# Editing a helical minibinder against Alexandrium calmodulin

A tyrosine one residue from the C-terminus of Alexandrium calmodulin marked one edge of the target site, a hydrophobic surface bordered by acidic residues. The binder was an 80-residue, three-helix design. All structures and binding effects described here were computed, and none was tested experimentally.

Target sequence: MSVDILTSEQKEEFRRVFNLFDKDGDGTIVTSNLGQVMRCLGLNPTDAELKQYIAESDENCDGILEFESEFLPLMARKCRDIDDEDDLIQAFVPFDREGNGSIQIAEFRHLMTTLGDELDEDEVDKMIEAVGCDNEGRIDYREFIRLCLSNCDVYH

Starting binder: PSRLRRRAQRRVEAFRRMLERMEDSDDPKVRRIRRRNLRRLERFQRRIDEIDDSPDGEFKLIWIILLIQIAMFLIFLLLN

Folding the sequences together gives this model.
Amino acid sequence: MSVDILTSEQKEEFRRVFNLFDKDGDGTIVTSNLGQVMRCLGLNPTDAELKQYIAESDENCDGILEFESEFLPLMARKCRDIDDEDDLIQAFVPFDREGNGSIQIAEFRHLMTTLGDELDEDEVDKMIEAVGCDNEGRIDYREFIRLCLSNCDVYH
Amino acid sequence: PSRLRRRAQRRVEAFRRMLERMEDSDDPKVRRIRRRNLRRLERFQRRIDEIDDSPDGEFKLIWIILLIQIAMFLIFLLLN
Repeated sequence: MSVDILTSEQKEEFRRVFNLFDKDGDGTIVTSNLGQVMRCLGLNPTDAELKQYIAESDENCDGILEFESEFLPLMARKCRDIDDEDDLIQAFVPFDREGNGSIQIAEFRHLMTTLGDELDEDEVDKMIEAVGCDNEGRIDYREFIRLCLSNCDVYH
Repeated sequence: PSRLRRRAQRRVEAFRRMLERMEDSDDPKVRRIRRRNLRRLERFQRRIDEIDDSPDGEFKLIWIILLIQIAMFLIFLLLN
């Protein structure tokens, strides 16, 4: 996990807020404060998300998070996920003629095989199978993007 | 470099790291998937390098970011 996606200004803001919870001044916080730290930074994680973040970030399982080695990589990942989802939704917007957040399976297949040019029909079939469609044969592309971003954790 | 170009480069790096972690496997299926996707990674990098920072280039960068994420997701699906 790389923190290179964060600007110097973002890192300074994260450190200022992190320091409010760093009681000993040693560059660490207790994991139970992660939710409060993130909310001070304008995020709204669920309890399930926090549990996952702690499990992924607290490598030595000692109940604390170090700023440089654990908290910054977590924030870099979280900031990337928010921006990526919004940007990726924009890729589908020109093709959502009804403006309802979905596209027909036939159009999804067409887009993946023509505009992408990197995917074959078997690969597109696996993706349609994974995301599923509604009873009108439409794919929720916001859900598709969320699945793509969420289910790559094996190699995060 | 623009925000989207920087994000595309970070996504290429993430894809490369994923493929590097697959190098340790002796499973022929895993090795075949890795080789195919190394070629895909090289093509993504070339496309990023060729795209300018115009509005048309921004849309192309968004598509490349999506395609890289899709490729990583497909590896996840094939291995799980």

Residue numbers of 80 and above refer to the target, and lower ones to the binder unless stated otherwise. At the start, binder helix 3 lay against target residues including L88, F92, M112, M127 and F144. Arginines in helix 1 paired with D84 and D87, and those in helix 2 with E118, D120 and E123. Each step was compared with the parent, the best design up to that point.

## 1. R3->F/R10->E/L66->N

R3->F/R10->E/L66->N was predicted to reduce affinity sharply, and the complex could not be modeled reliably. In helix 1, R3 had formed a salt bridge with D87, while R10 had only grazed target I5. In helix 3, L66 had packed against L88 and F92. Removing positive charge and placing an amide on a hydrophobic patch were both plausible causes.

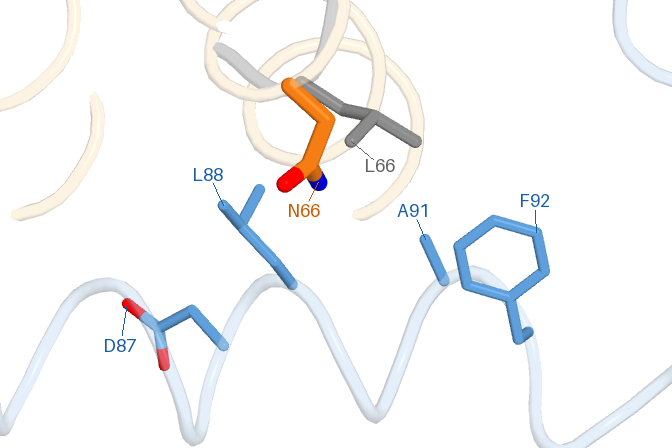
L66->N laid onto the parent's pose near target D87, L88, A91 and F92, with the old side chain gray, the new one orange and target residues blue. Dashes in these pictures mark polar contacts in a single prediction; only those that persist from model to model count as bonds in the text.

## 2. R21->Y

R21->Y essentially left predicted binding as it was. The helix 1 arginine had only brushed the target's tail at V154, Y155 and H156, and the tyrosine found no lasting contact, so little seemed to be at stake. Elsewhere, R47 gained a salt bridge with D117. The parent was retained.

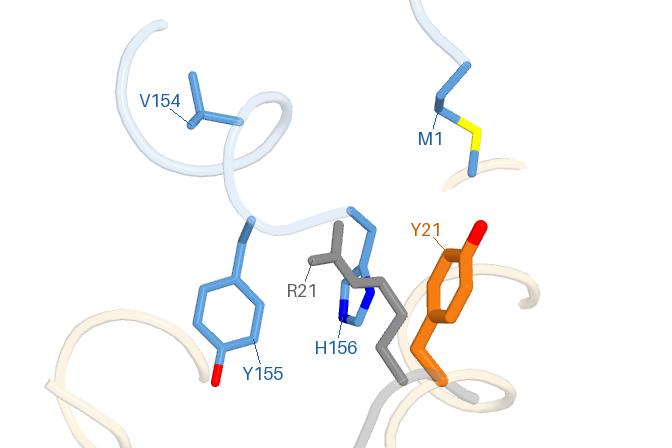
R21->Y with target M1, V154, Y155 and H156.

## 3. L78->F

The computed effect of L78->F on binding was positive. Near the end of helix 3, leucine had packed against K126, whereas phenylalanine reached both K126 and E123. The broader ring probably covered more of the nonpolar stems of these charged side chains. Although F73 lost contact with A130, the variant became the parent.

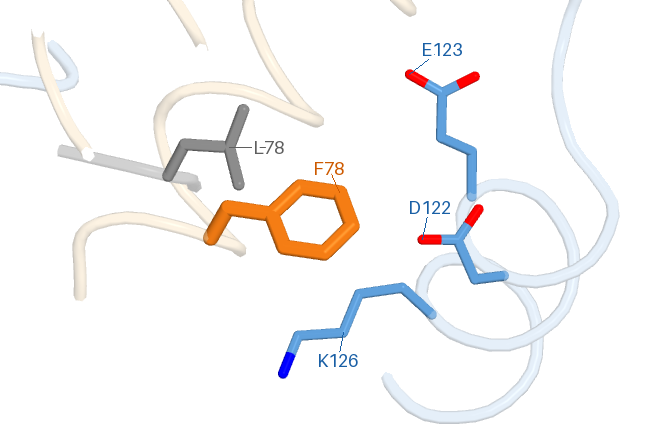
L78->F with target D122, E123 and K126.

## 4. R40->Y/I62->W/L67->Y

R40->Y/I62->W/L67->Y was a large predicted loss for binding and gave no dependable pose. R40, in helix 2, had hydrogen-bonded to the E118 backbone and paired with E123. In helix 3, I62 and L67 had rested against the small residues A91 and G116. Crowding by the new rings was possible, but no individual edit could be blamed.

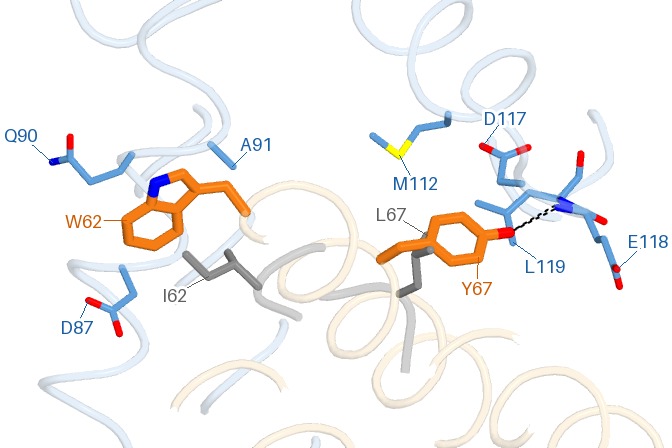
L67->Y and I62->W with target D87, A91, M112, D117, E118 and L119.

## 5. I62->L

Our model estimated that I62->L greatly diminished binding. Isoleucine had packed against A91, but leucine met D87 instead, the binder shifted, and R43 lost its salt bridge with E118. Because the two side chains are isomers, the result suggested that shape, including the position of the branch, mattered for seating helix 3.

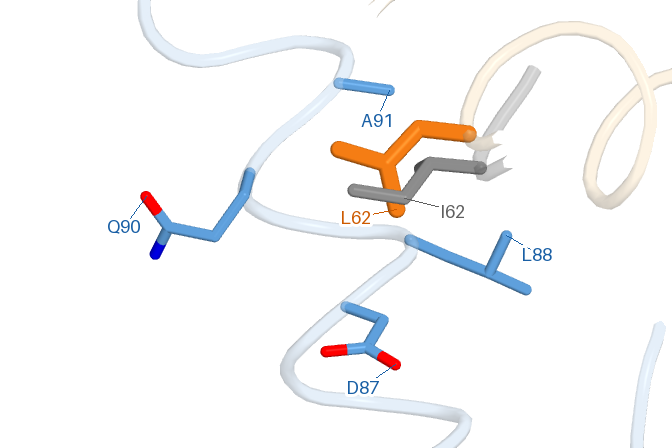
I62->L with target D87, L88, Q90 and A91.

## 6. L66->H/I70->A

With L66->H/I70->A, engagement of the target was expected to be roughly preserved. H66 kept the contacts with L88 and F92, reached I145 and hydrogen-bonded to the L88 backbone. Further along helix 3, A70 retained M127 but gave up M112 and F144. R7 and R47 gained backbone hydrogen bonds, while Q69 left C148 and L149. Gains and losses may have canceled, and the parent stood.

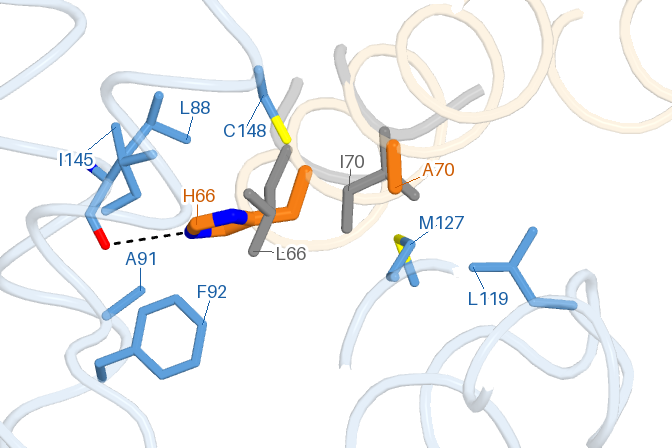
L66->H and I70->A with target L88, F92, M127 and I145.

## 7. F59->M/M72->Q

In complex with the target, the F59->M/M72->Q variant had much lower predicted affinity and no trustworthy pose. Both residues lay in helix 3, where F59 had only skimmed A91 and M72 had only skimmed V154. Such marginal contacts did not explain so large a loss.

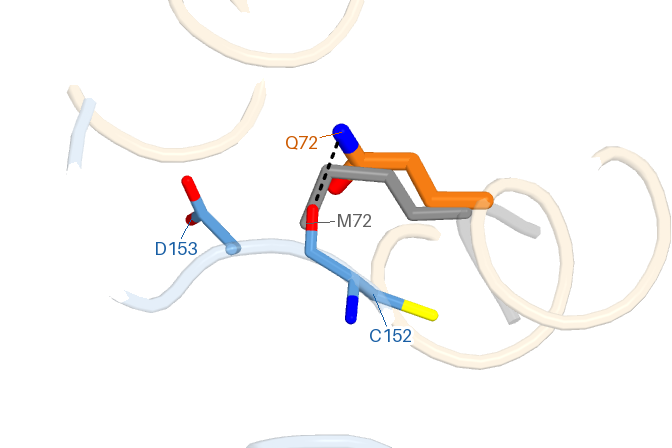
M72->Q with target C152 and D153.

## 8. S25->D/I51->L/Q69->L

S25->D/I51->L/Q69->L boosted predicted binding and was carried forward. In a binder loop, D25 formed a hydrogen bond with Y155, which serine had scarcely reached. Loop position 51 made no persistent contact in either form. In helix 3, L69 gave up glutamine's contacts with C148, including a backbone hydrogen bond, and packed against L149 and C152. Both the new hydrogen bond and the better nonpolar match could have contributed.

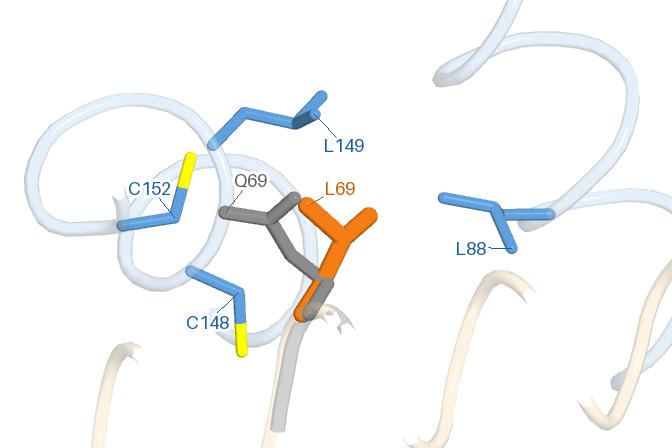
Q69->L with target L88, C148, L149 and C152.

## 9. I70->A/F76->M

The modeled effect of I70->A/F76->M on binding was neutral, and neither edit was kept. Alanine largely withdrew from the patch of M112, L119, M127 and F144 that isoleucine had covered. M76, late in helix 3, preserved phenylalanine's contacts with N151 and V154. New packing of L66 on F144, L67 on L119 and L74 on K126 may have compensated for the smaller residue.

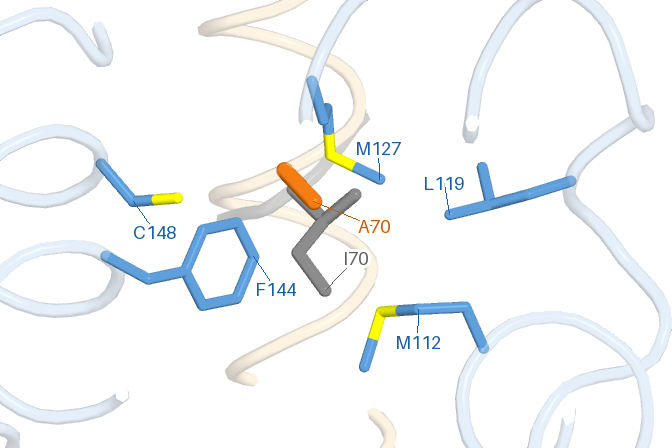
I70->A with target M112, L119, M127, F144 and C148.

## 10. M22->N/F78->V

M22->N/F78->V was a predicted loss for binding. In helix 1, N22 abandoned methionine's packing against Y155, and the neighboring D25 lost its hydrogen bond to that tyrosine. The short V78 left E123 and hardly reached K126. New contacts by F73 and F76 apparently did not make up for the two weakened sites, whose shares could not be separated.

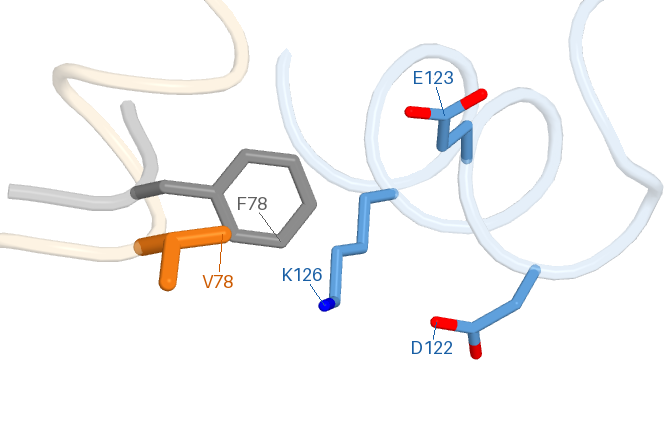
F78->V with target D122, E123 and K126.

## 11. L4->F/R40->M/F44->E

Our model estimated that L4->F/R40->M/F44->E did not appreciably change binding. In helix 1, F4 packed against D87, which leucine had only grazed, while R7 and R11 lost their salt bridges with D84. In helix 2, M40 lost arginine's links to E118 and E123, and position 44 had no stable contact before or after. These particular charge pairs thus appeared dispensable in this combination. The parent remained.

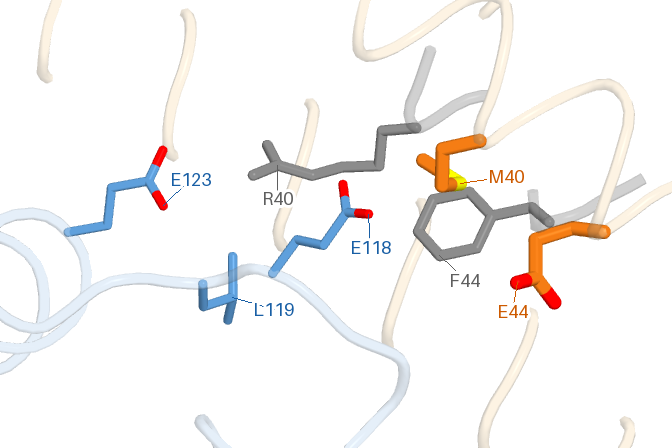
R40->M and F44->E with target E118, L119 and E123.

## 12. R7->N/R36->N/L66->Y

With R7->N/R36->N/L66->Y, engagement of the target was expected to be severely impaired. R7 had bridged to D84 and D87 and contacted D83, but N7 made only a hydrogen bond to D84. In helix 2, N36 lost the salt bridges with D120 and E123. Y66 kept L88 and F92 and added F144. Weaker pairing at both acidic borders, or a hydroxyl in nonpolar surroundings, could have been responsible.

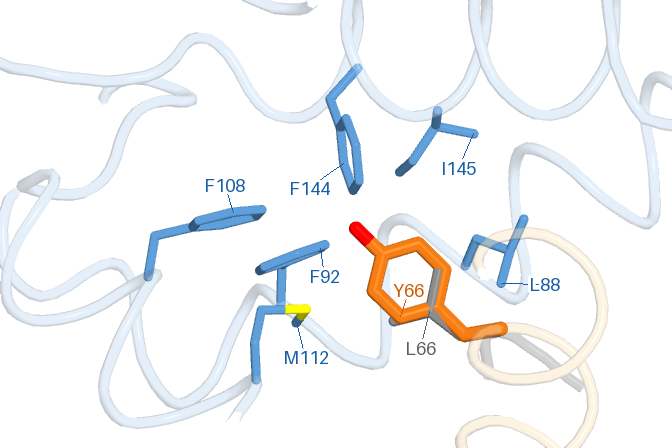
L66->Y with target L88, F92, M112 and F144.

## 13. I65->K

For the complex, I65->K was predicted to be affinity-neutral and was not retained. This helix 3 isoleucine had made only glancing contact with L88. Lysine packed against L88 and D84 and formed salt bridges with D84 and D87, but R7 switched from D84 to D83. The added charge seemed to redistribute pairing in a patch already served by arginines.

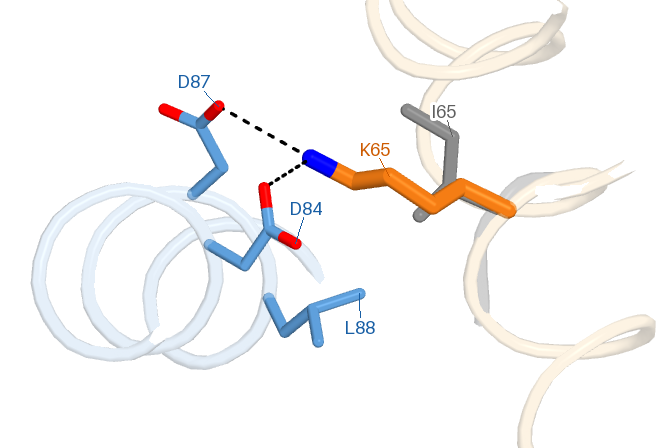
I65->K with target D84, D87 and L88.

## 14. M18->T/R21->A/R40->E

M18->T/R21->A/R40->E left modeled binding much as it was, so the parent stayed. In helix 1, T18 nearly lost contact with Y155. A21 still packed against that ring but lacked arginine's backbone hydrogen bond and its salt bridge with D153. E40 lost the links to E118 and E123, and R36 parted from D120. Tolerance of a charge reversal again suggested that R40 was not essential, although added packing by L4, I65 and F73 may have masked a cost.

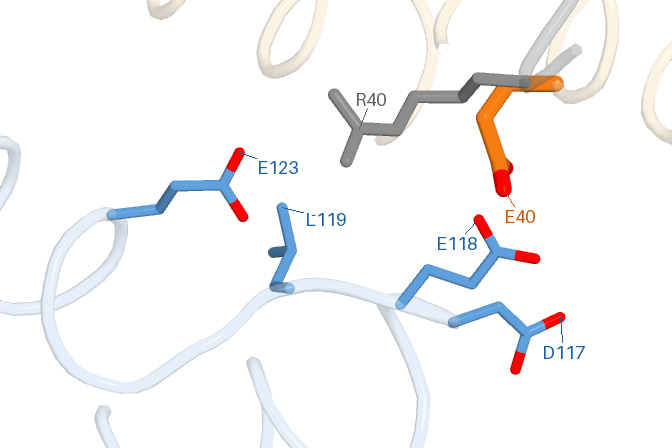
R40->E with target D117, E118, L119 and E123.

## 15. R3->V/R11->K/L67->V

The predicted effect of R3->V/R11->K/L67->V on binding was negative. In helix 1, V3 lost the salt bridge with D87. K11 remained positive but lost both the bridge with D84 and a potentially repulsive approach to R80. V67 packed against G116, whereas leucine had lightly touched L115. The missing salt bridges offered one explanation, though the edits were not tested separately.

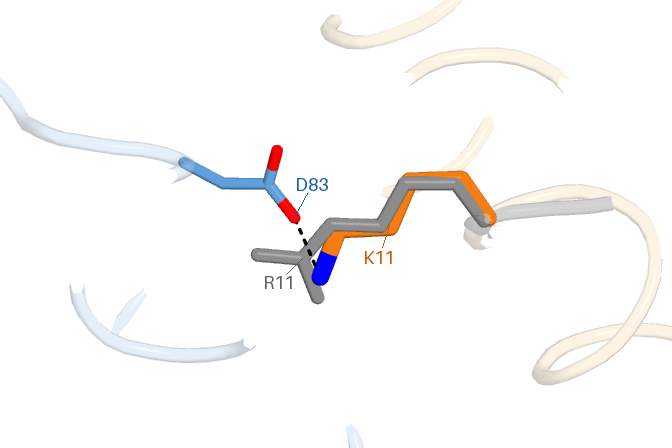
R11->K near target D83, with the old binder laid onto the new pose.

## 16. F78->L

F78->L was binding-neutral in the model, and phenylalanine was kept. The restored leucine left E123 and only brushed K126, while F73 regained A130. This reversal did not mirror the gain in step 3, suggesting that the ring's advantage depended on the rest of the design.

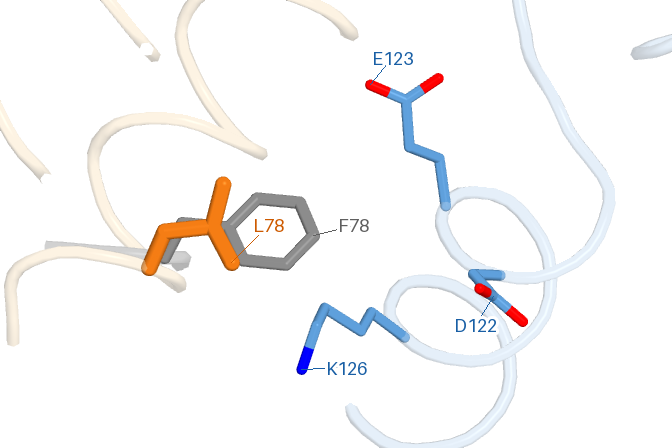
F78->L with target D122, E123 and K126.

## 17. D25->W/R40->K/F73->Q

Our model estimated that D25->W/R40->K/F73->Q strongly diminished binding. W25 lost the hydrogen bond to Y155, and M22 also left that residue. K40 still paired with E123 but no longer bonded to the E118 backbone. In helix 3, Q73 exchanged L147 for M127, kept C148 and hydrogen-bonded to N151. Since position 40 had tolerated harsher edits, the loosened tail or the loss of the F73 ring seemed the likelier cause.

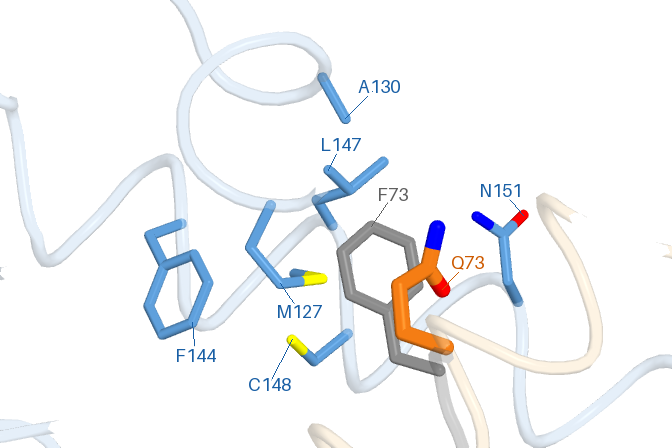
F73->Q with target M127, L147, C148 and N151.

## 18. F76->H

With F76->H, engagement of the target was expected to be preserved. Histidine kept phenylalanine's contact with N151 and lost the one with V154. Together with M76 in step 9, this suggested a permissive position at the edge of the interface. The parent was unchanged.

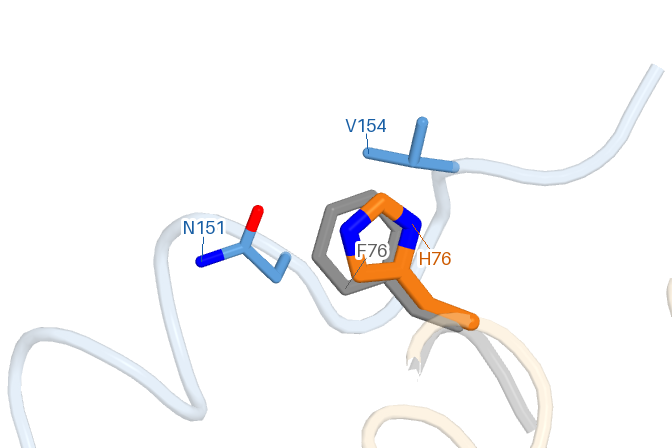
F76->H with target N151 and V154.

## 19. A14->S/L67->F

The A14->S/L67->F variant was predicted to enhance affinity and became the parent. Position 14, in helix 1, made no sustained target contact with either residue. Where L67 had only grazed L115, F67 packed against M112, L115, G116, D117 and L119. R3 also moved from D87 to D83. The ring's fit against this loop was the likeliest source of the gain, although it was not tested without S14.

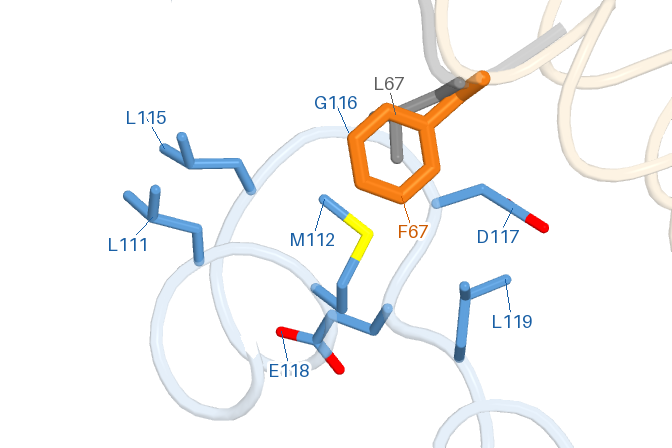
L67->F with target M112, L115, G116, D117 and L119.

## Final design and what the predictions favored

The best design carried A14->S/S25->D/I51->L/L67->F/Q69->L/L78->F. Its predicted binding was far better than that of the start, and its interface was modeled with confidence.

Final binder: PSRLRRRAQRRVESFRRMLERMEDDDDPKVRRIRRRNLRRLERFQRRIDELDDSPDGEFKLIWIILFILIAMFLIFLFLN

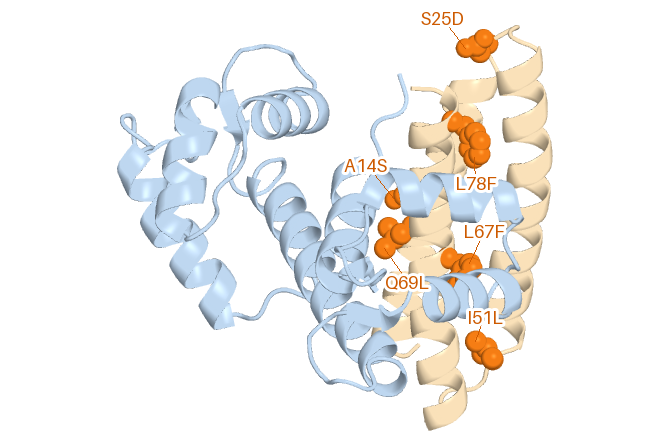
The final complex, with the target pale blue, the binder pale orange and side chains that differ from the start shown as orange spheres.

The predictions favored a hydrophobic helix 3 as the core of the interface. Isoleucine at position 62 had the clearest support, since even leucine was strongly disfavored. The best design also placed W63 and L66 against F92, F67 against the L115 to L119 loop, L69 against L149 and C152, and F73 against L147 and C148. Position 70 tolerated alanine alongside other edits, position 76 accepted methionine or histidine, and phenylalanine at 78 helped in one background.

Around that core, the models favored M22 and D25 at target Y155 and arginines at 3, 7, 11 and 36 facing the acidic borders, although this evidence came from combined edits. R40 was replaceable, and an extra lysine at 65 brought no gain. Beyond reshaping position 62, the changes to avoid were those found in poorly performing combinations: asparagine or tyrosine at 66, glutamine at 72 or 73, loosening the contacts with Y155, and removing arginines from both acidic borders at once.